Side-chain recognition between a minibinder and ribonuclease H

A helical phenylalanine, flanked in sequence by arginines and with leucines close by, was the most distinctive residue of this site on Aeromicrobium ribonuclease H. Elsewhere the site offered tryptophans, a tyrosine and a cluster of asparagines.

The target sequence was: MSGLTEDQKSRLLERFRSLSLGSAHLSAAHARMLVAEVDAVLGGVVEPEPRAEPVVPDGVVTIACDGSCLANPDGPTGWAWVATDGRSDSGGLANGTNNIGELLALINALEAHPDTALHLQLDSQYVLNSATKWIPGWKRKGWKTASGKPVANVDLMRRLDELLRAREEAGIPTTWEWVRGHNQHALNEEADRLAGEAARLAR

The starting binder, 83 residues long with three helices, was: SDYEDDMKKLKKLIKKWLPLFLEGADIEEKADKGEASKKKLEKIYKKQDDVLDKINEIAQQHDISFDKLHDKMLKELEKMFAR

Folding the sequences together gives this model.
Amino acid sequence: MSGLTEDQKSRLLERFRSLSLGSAHLSAAHARMLVAEVDAVLGGVVEPEPRAEPVVPDGVVTIACDGSCLANPDGPTGWAWVATDGRSDSGGLANGTNNIGELLALINALEAHPDTALHLQLDSQYVLNSATKWIPGWKRKGWKTASGKPVANVDLMRRLDELLRAREEAGIPTTWEWVRGHNQHALNEEADRLAGEAARLAR
Amino acid sequence: SDYEDDMKKLKKLIKKWLPLFLEGADIEEKADKGEASKKKLEKIYKKQDDVLDKINEIAQQHDISFDKLHDKMLKELEKMFAR
């Protein structure tokens, strides 16, 4: 491992600079991007196109959730959700964080749709990872993070867990989509507008 | 302070992840030459992912942007290569 040549070190640094840490596997993503670059130079594989928007089954409501904090990490904070069933809601608090706003948006969306099959669009990896990946481990460890400290926003996380468990126990479908904010996702853009407005009103 | 403690922990995790990143690159090169198994590759990917998930958990809890996290990891990698 530490036997890398100077040329190998330079290539790895250049590749690391180009990688997105939003990818699941930096090493795997790095290798796949390197192969794709070599293939492109040699007339190989075309870069994958963005996936088409998911097809949402009938009877499933799509909800975009977004939060906004004007002076992160402590300031006027807004949250909003916007649903394809024509409903929306928003609210604010004088002192919060981006993460609090994003959590509140999802919690309020779930509270408003307790019995409806949902497809949730989030632009927060923090909320997405919390809801789909981290909560089970936090529960097993007494609501502690990898650092051994109490989970931040633990009261909101427990409420989120309670809502998600209720849906799971009732057999109500919940699916998730990460969307990049400010990237022409119609529901996300409306949720962003409402959350920002709510944050400004919370001043 | 929880923030300072978490930043220390984050730095330790980054220092743990970087050797795994480098080992992964070595195993990938050997696998392309038929000198390492697919199972060995999957094992190193799992190790990388386990550490990266912990890194993301701490960083995202503190709303550390992707750019800031990437810069921190890049600086640590550059330090390793400068030695």
């Amino acid at each position: 491992m530490s036997g890398l040549t100077e040329d190998q070190k330079s290539r790895l640094l250049e590749r690391f600079r180009s990688l997105s840490l939003g990818s699941a596997h930096l090493s795997a993503a790095h290798a796949r991007m390197l192969v794709a670059e070599v293939d492109a130079v040699l007339g190989g594989v075309v870069e994958p196109e963005p996936r088409a928007e998911p097809v949402v089954p009938d009877g499933v409501v799509t909800i975009a959730c977004d939060g906004s904090c004007l002076a992160n990490p402590d300031g006027p904070t807004g949250w909003a959700w916007v649903a394809t069933d024509g409903r929306s809601d928003s609210g604010g608090l004088a002192n919060g964080t981006n993460n609090i706003g994003e959590l509140l948006a999802l919690i309020n969306a779930l509270e408003a749709h307790p019995d409806t099959a949902l497809h949730l669009q989030l632009d927060s990896q923090y909320v997405l990872n919390s809801a789909t990946k981290w909560i089970p481990g936090w529960k097993r460890k007494g609501w502690k993070t990898a650092s051994g400290k109490p989970v931040a926003n633990v009261d909101l996380m427990r409420r989120l867990d309670e809502l998600l468990r209720a849906r799971e126990e009732a057999g109500i479908p919940t699916t998730w989509e990460w969307v990049r904010g400010h990237n022409q996702h119609a529901l996300n853009e409306e949720a962003d507008r409402l959350a920002g407005e709510a944050a400004r009103l919370a001043r | 302070s929880d923030y300072e403690d978490d930043m220390k922990k984050l730095k330790k995790l980054i220092k743990k992840w970087l050797p795994l990143f480098l080992e992964g690159a070595d195993i990938e090169e050997k696998a392309d030459k038929g000198e390492a198994s697919k199972k060995k590759l999957e094992k190193i990917y799992k190790k990388q992912d386990d550490v990266l998930d912990k890194i993301n958990e701490i960083a995202q809890q503190h709303d550390i942007s992707f750019d800031k996290l990437h810069d921190k990891m890049l600086k640590e990698l550059e330090k390793m290569f400068a030695r």

Every structure and every effect on binding described here was computed, and none was measured. Each trial made substitutions in the parent sequence, meaning the best binder up to that point, and was judged against it.

The first trial, Asp63Glu in the loop between the binder's second and third helices, was predicted to strengthen binding. The aspartate had hydrogen-bonded to target Asn72 and Asn98. Glutamate kept the bond to Asn72, added bonds to target Thr97 and the backbone of Asn99, and lay against Asn98 and Asn99. Its extra methylene probably let the same charge reach further into this polar cluster. Glu63 was carried forward.

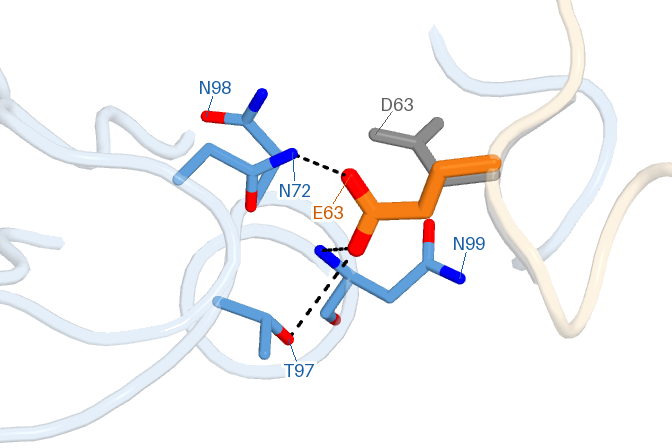
Asp63Glu is shown with the old side chain in gray, the new one in orange, and target Asn72, Thr97, Asn98 and Asn99 in blue. In every panel, a dashed line is a polar contact in that particular model; a bond that most other predictions lack is treated as absent in the text.

Gln61Ile, in the second helix, was predicted to weaken binding greatly. The glutamine had rested against target Tyr126 and Ala152, whereas the variant could not be placed reliably on the target. A branched, nonpolar side chain may be a poor substitute for a flexible amide here, but there were no dependable new contacts to test that idea. The parent sequence kept Gln61.

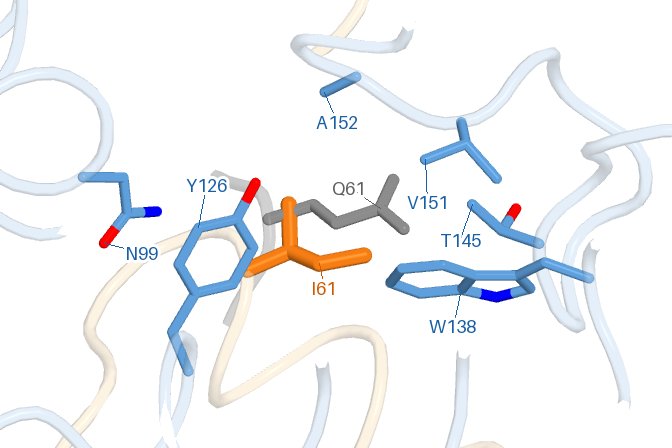
Gln61Ile is shown among target residues including Tyr126, Trp138 and Ala152.

With Asp49Trp, also in the second helix, predicted binding became much weaker. Aspartate had made a hydrogen bond to target Ser27, and no trustworthy arrangement emerged with tryptophan. The bulky indole may have both removed that bond and crowded the surface. The substitution was discarded.

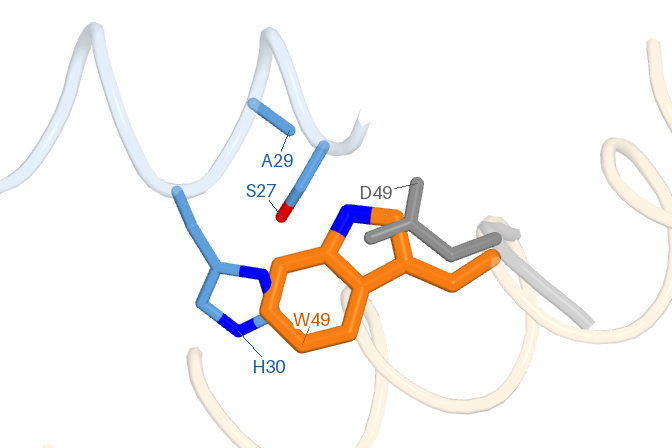
Asp49Trp is laid onto the earlier design's pose, beside target Ser27, Ala29 and His30.

Asp53Ala + Glu57Gln removed two negative charges from the second helix and was predicted to weaken binding sharply. Binder Asp53 had formed a salt bridge with target Lys133 and a hydrogen bond with Trp134. Binder Glu57 had lain against target Trp134 and Trp138, hydrogen-bonding to the latter. Carboxylates are good partners for an indole NH, which may explain the loss, but the variant's placement was uncertain and neither substitution was tested alone. Both acids stayed.

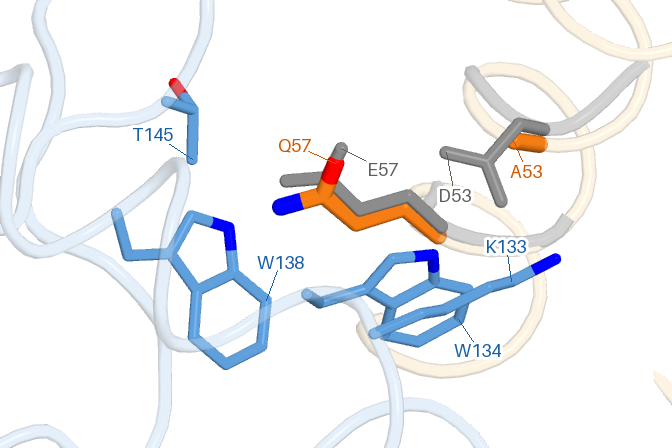
Asp53Ala + Glu57Gln is laid onto the earlier design's pose, with target Lys133, Trp134, Trp138 and Thr145.

In the first helix, Leu22Ile was predicted to strengthen binding. Both isomers packed against target Met1 and Leu12, so the local contacts did not explain the gain. Further away, binder Asp5 came against target Lys149, binder Asp6 gained a hydrogen bond to target Ser147, and binder Tyr45 met target Arg32, hinting at a small adjustment in seating. Ile22 joined the parent sequence.

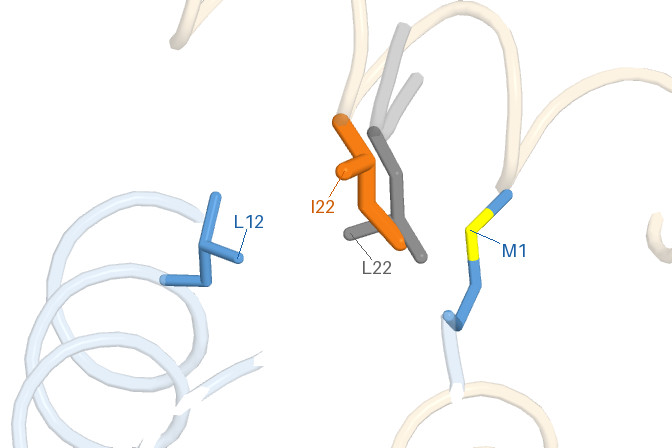
Leu22Ile is shown beside target Met1 and Leu12.

A large weakening of binding was predicted for Glu63Asp + Met73Arg, in the loop and third helix. The glutamate had been hydrogen-bonded to target Asn72, Thr97 and Asn99, and the methionine had covered target Phe16. The variant gave no convincing complex. Aspartate had already ranked below glutamate at position 63, and a charge beside the phenyl ring may have added a further cost. Neither substitution was kept.

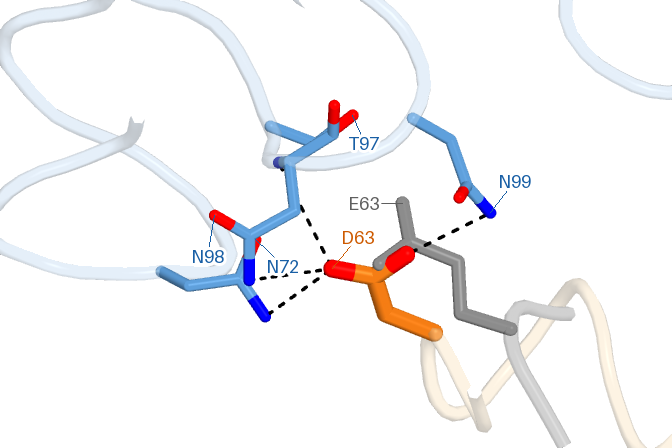
Glu63Asp is shown with target Asn72, Thr97, Asn98 and Asn99.

Gln48Phe, in the second helix, was predicted to weaken binding. Glutamine had only grazed target Ala28. Phenylalanine settled against target His30, while binder Tyr45 lost its contact with target Arg32. The new aromatic contact apparently did not repay the disturbance, and Gln48 remained.

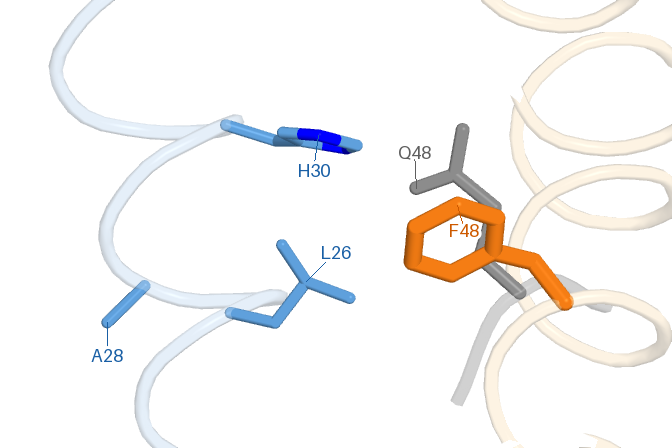
Gln48Phe is shown near target Leu26, Ala28 and His30.

The loop and third-helix pair Glu63Leu + Leu74Ile was predicted to weaken binding severely. Binder Glu63 had bonded to the target's asparagine cluster and Thr97, and binder Leu74 had touched target Phe16 and Arg17. The new contacts could not be modelled with confidence. A leucine side chain cannot form hydrogen bonds, which made position 63 a plausible cause, although this trial did not separate the two. The parent sequence stood.

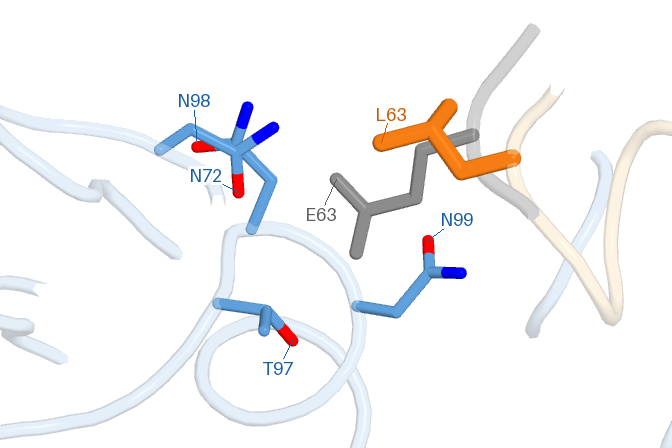
Glu63Leu is laid onto the earlier design's pose, with target Asn72, Thr97, Asn98 and Asn99.

Near the end of the second helix, Gln60His weakened predicted binding. Glutamine had fitted against target Gln125, Tyr126 and Trp134, hydrogen-bonding to Asn129 and the Tyr126 backbone. Histidine kept the aromatic neighbours and a main-chain bond to target Asn99, but lost the side-chain bonds and the Gln125 contact. Its rigid ring probably could not reproduce the amide's geometry. Despite gains nearby, including a bond from binder Gln61 to the backbone of target Pro150, the variant was set aside.

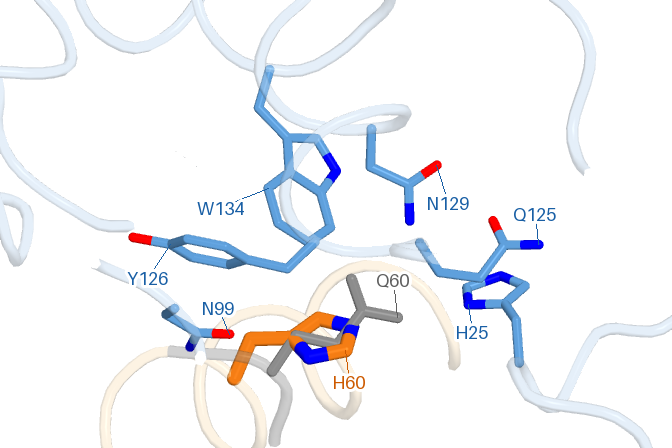
Gln60His is shown among target residues including Gln125, Tyr126, Asn129 and Trp134.

Trp17Tyr, in the first helix, left predicted binding about the same. Tryptophan had packed against target Phe16, while tyrosine only brushed Phe16, Leu19 and Leu26. Elsewhere, binder Asp53 gained packing with target Trp134, and binder Tyr45 parted from target Arg32. A smaller aromatic ring seemed tolerable but offered no advantage, so Trp17 was retained.

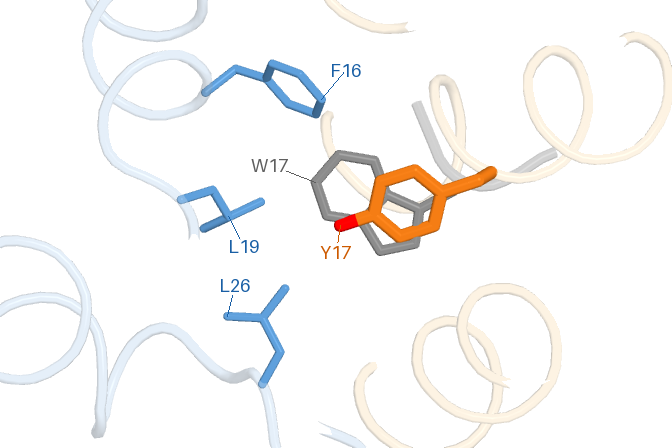
Trp17Tyr is shown with target Phe16, Leu19 and Leu26.

Phe66Asn, early in the third helix, was predicted to strengthen binding greatly. The phenyl ring had rested on target Ser20 and Ala24, whereas asparagine hydrogen-bonded to target Gln125. Binder Asn56 now reached target Trp134 and bonded to the backbone of target Leu21, and binder Trp17 met target Leu19. Contacts from binder Lys9 to target Ser147 and from binder Tyr45 to target Arg32 were lost. The small amide may have satisfied a polar partner while letting neighbouring surfaces draw closer. Asn66 was adopted.

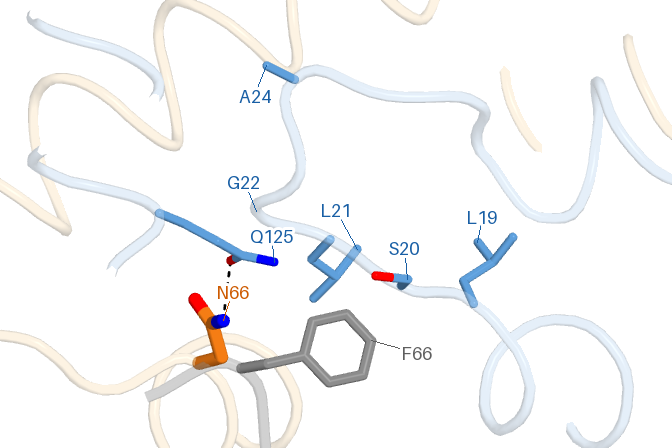
Phe66Asn is shown among target residues including Ser20, Leu21, Ala24 and Gln125.

For Leu74Phe + Phe81Arg, both in the third helix, the prediction was much weaker binding. Position 74 exchanged target Phe16 for Leu13. Binder Phe81 had nestled among target Leu4, Lys9, Leu12 and Leu13, but arginine left that largely nonpolar patch to hydrogen-bond with target Ser2. The binder shifted, and its first helix lost contacts with target Met1 and Leu19. Added bulk at 74, charge at 81, or both could have been responsible, and neither was carried forward.

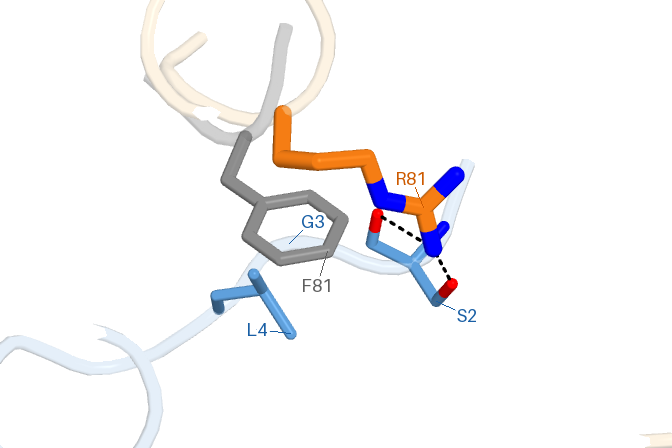
Phe81Arg is shown with target Ser2, Gly3 and Leu4, the old binder laid onto the new pose.

Trp17Arg + Phe81Trp, in the first and third helices, was predicted to weaken binding by a wide margin. In a shifted complex, position 17 left target Phe16 and Leu19 for Val41, while the new Trp81 lay on target Arg15, Phe16 and Leu19. Binder Phe21 lost its contacts with those same residues. The charge, the larger ring or their combination seemed to have upset the hydrophobic fit. The parent sequence was unchanged.

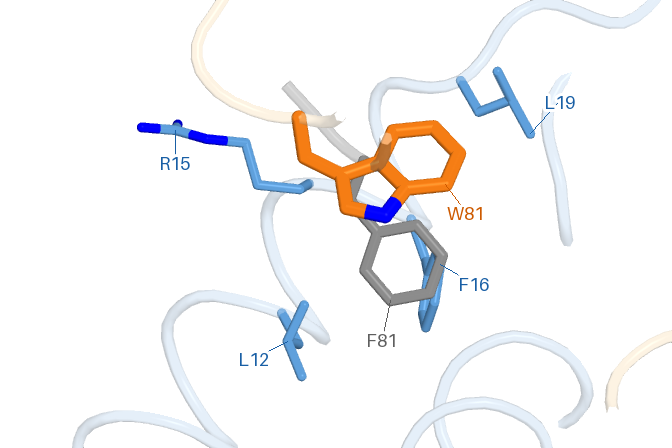
Phe81Trp is shown with target Leu12, Arg15, Phe16 and Leu19, the old binder laid onto the new pose.

Lys9Phe + Phe81Leu, also in the first and third helices, was predicted to strengthen binding. The binder's lysine had scarcely reached target Ala146 and Ser147, and phenylalanine packed against both. Leucine at 81 gave up target Leu4 and Leu12 but stayed against target Lys9 and Leu13, preserving a main-chain hydrogen bond to that lysine. Binder Glu29 gained a salt bridge with target Arg11, while binder Asp53 lost some packing with target Lys133. Better coverage of the target loop may have helped, but the credit belonged to the pair, and both entered the parent sequence.

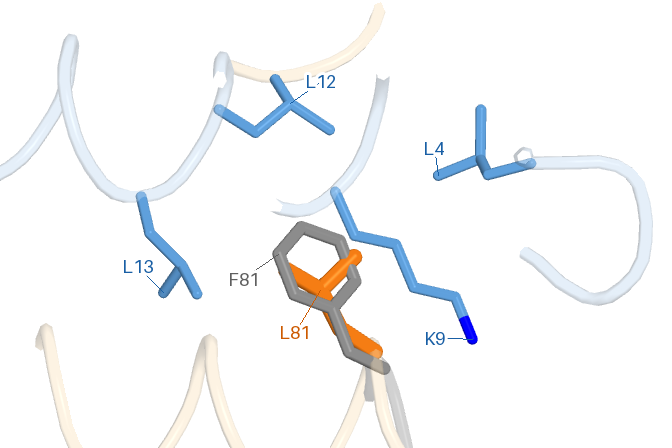
Phe81Leu is shown with target Leu4, Lys9, Leu12 and Leu13.

Leu74Ile alone made essentially no difference to predicted binding. Leucine had touched target Phe16, and isoleucine reached Leu13 and Arg17 as well. Binder Asp53 regained its packing with target Lys133, but binder His70 lost its bond to the target Phe16 backbone. Although the parent sequence had changed since, this tolerance suggested that Glu63Leu had been the damaging half of the earlier pair. Leu74 was kept.

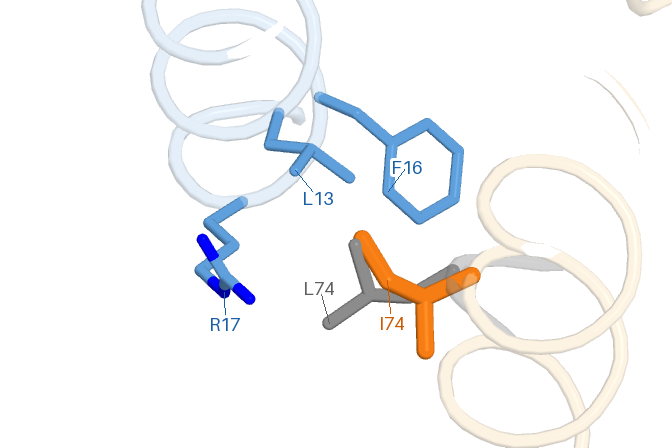
Leu74Ile is shown beside target Leu13, Phe16 and Arg17.

His70Lys, in the third helix, was predicted to leave binding roughly level. Both side chains lay against target Phe16, Arg17 and Leu21. Histidine hydrogen-bonded to the backbone of Phe16, and lysine to the backbones of Arg17 and Leu19, so one donor apparently stood in for another. His70 remained.

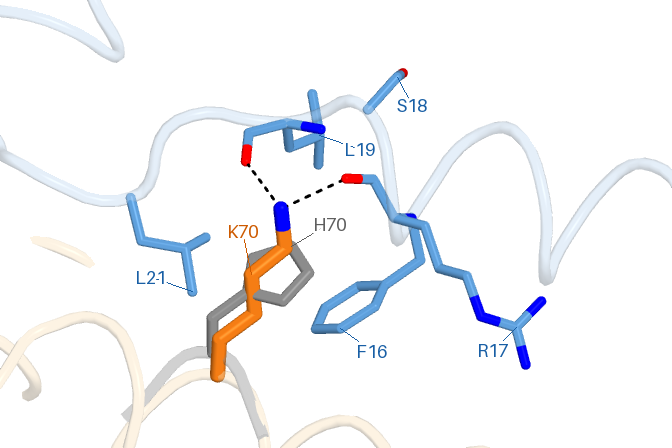
His70Lys is shown with target Phe16, Arg17, Ser18, Leu19 and Leu21.

The best design of the series carried Lys9Phe + Leu22Ile + Asp63Glu + Phe66Asn + Phe81Leu. Its interface was modelled with confidence, and it was predicted to bind far more strongly than the starting binder.

Its sequence was: SDYEDDMKFLKKLIKKWLPLFIEGADIEEKADKGEASKKKLEKIYKKQDDVLDKINEIAQQHEISNDKLHDKMLKELEKMLAR

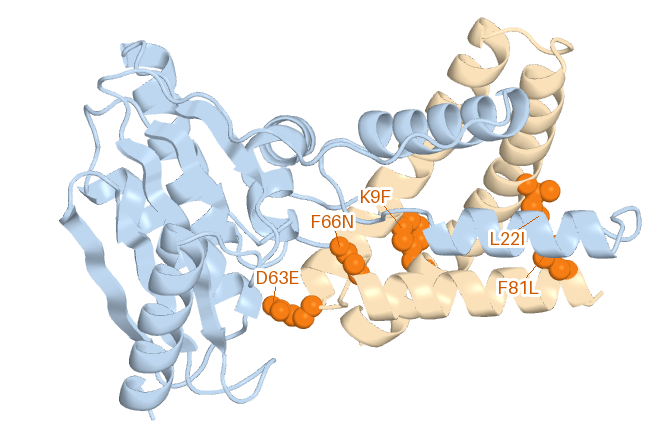
The whole final complex is shown with the target in pale blue, the binder in pale orange, and the side chains that differ from the start as orange spheres.

The predictions favored a nonpolar cover for target Phe16 and its neighbouring leucines, supplied by binder Trp17, Phe21, Ile22, Met73, Leu74, Leu77 and Leu81. This region accepted tyrosine at 17, isoleucine at 74, and lysine as the hydrogen-bond donor at 70. Isoleucine was preferred to leucine at 22, and leucine at 81 was favored together with phenylalanine at 9, which lay on the target's Ala146 and Ser147 loop.

On the polar part of the site, the predictions were more exacting. They favored binder glutamate at 63 for target Thr97 and Asn99, a small amide at 66 for target Gln125, and glutamines at 60 and 61 beside target Tyr126. They also favored keeping binder Asp49, along with the acids at 53 and 57 that faced target Lys133, Trp134 and Trp138. They argued against large aromatic rings at binder positions 48, 49 and 66, and against shortening or removing the carboxylate at 63. Arginine at 17, 73 or 81 also looked best avoided, though each was seen only alongside a second substitution.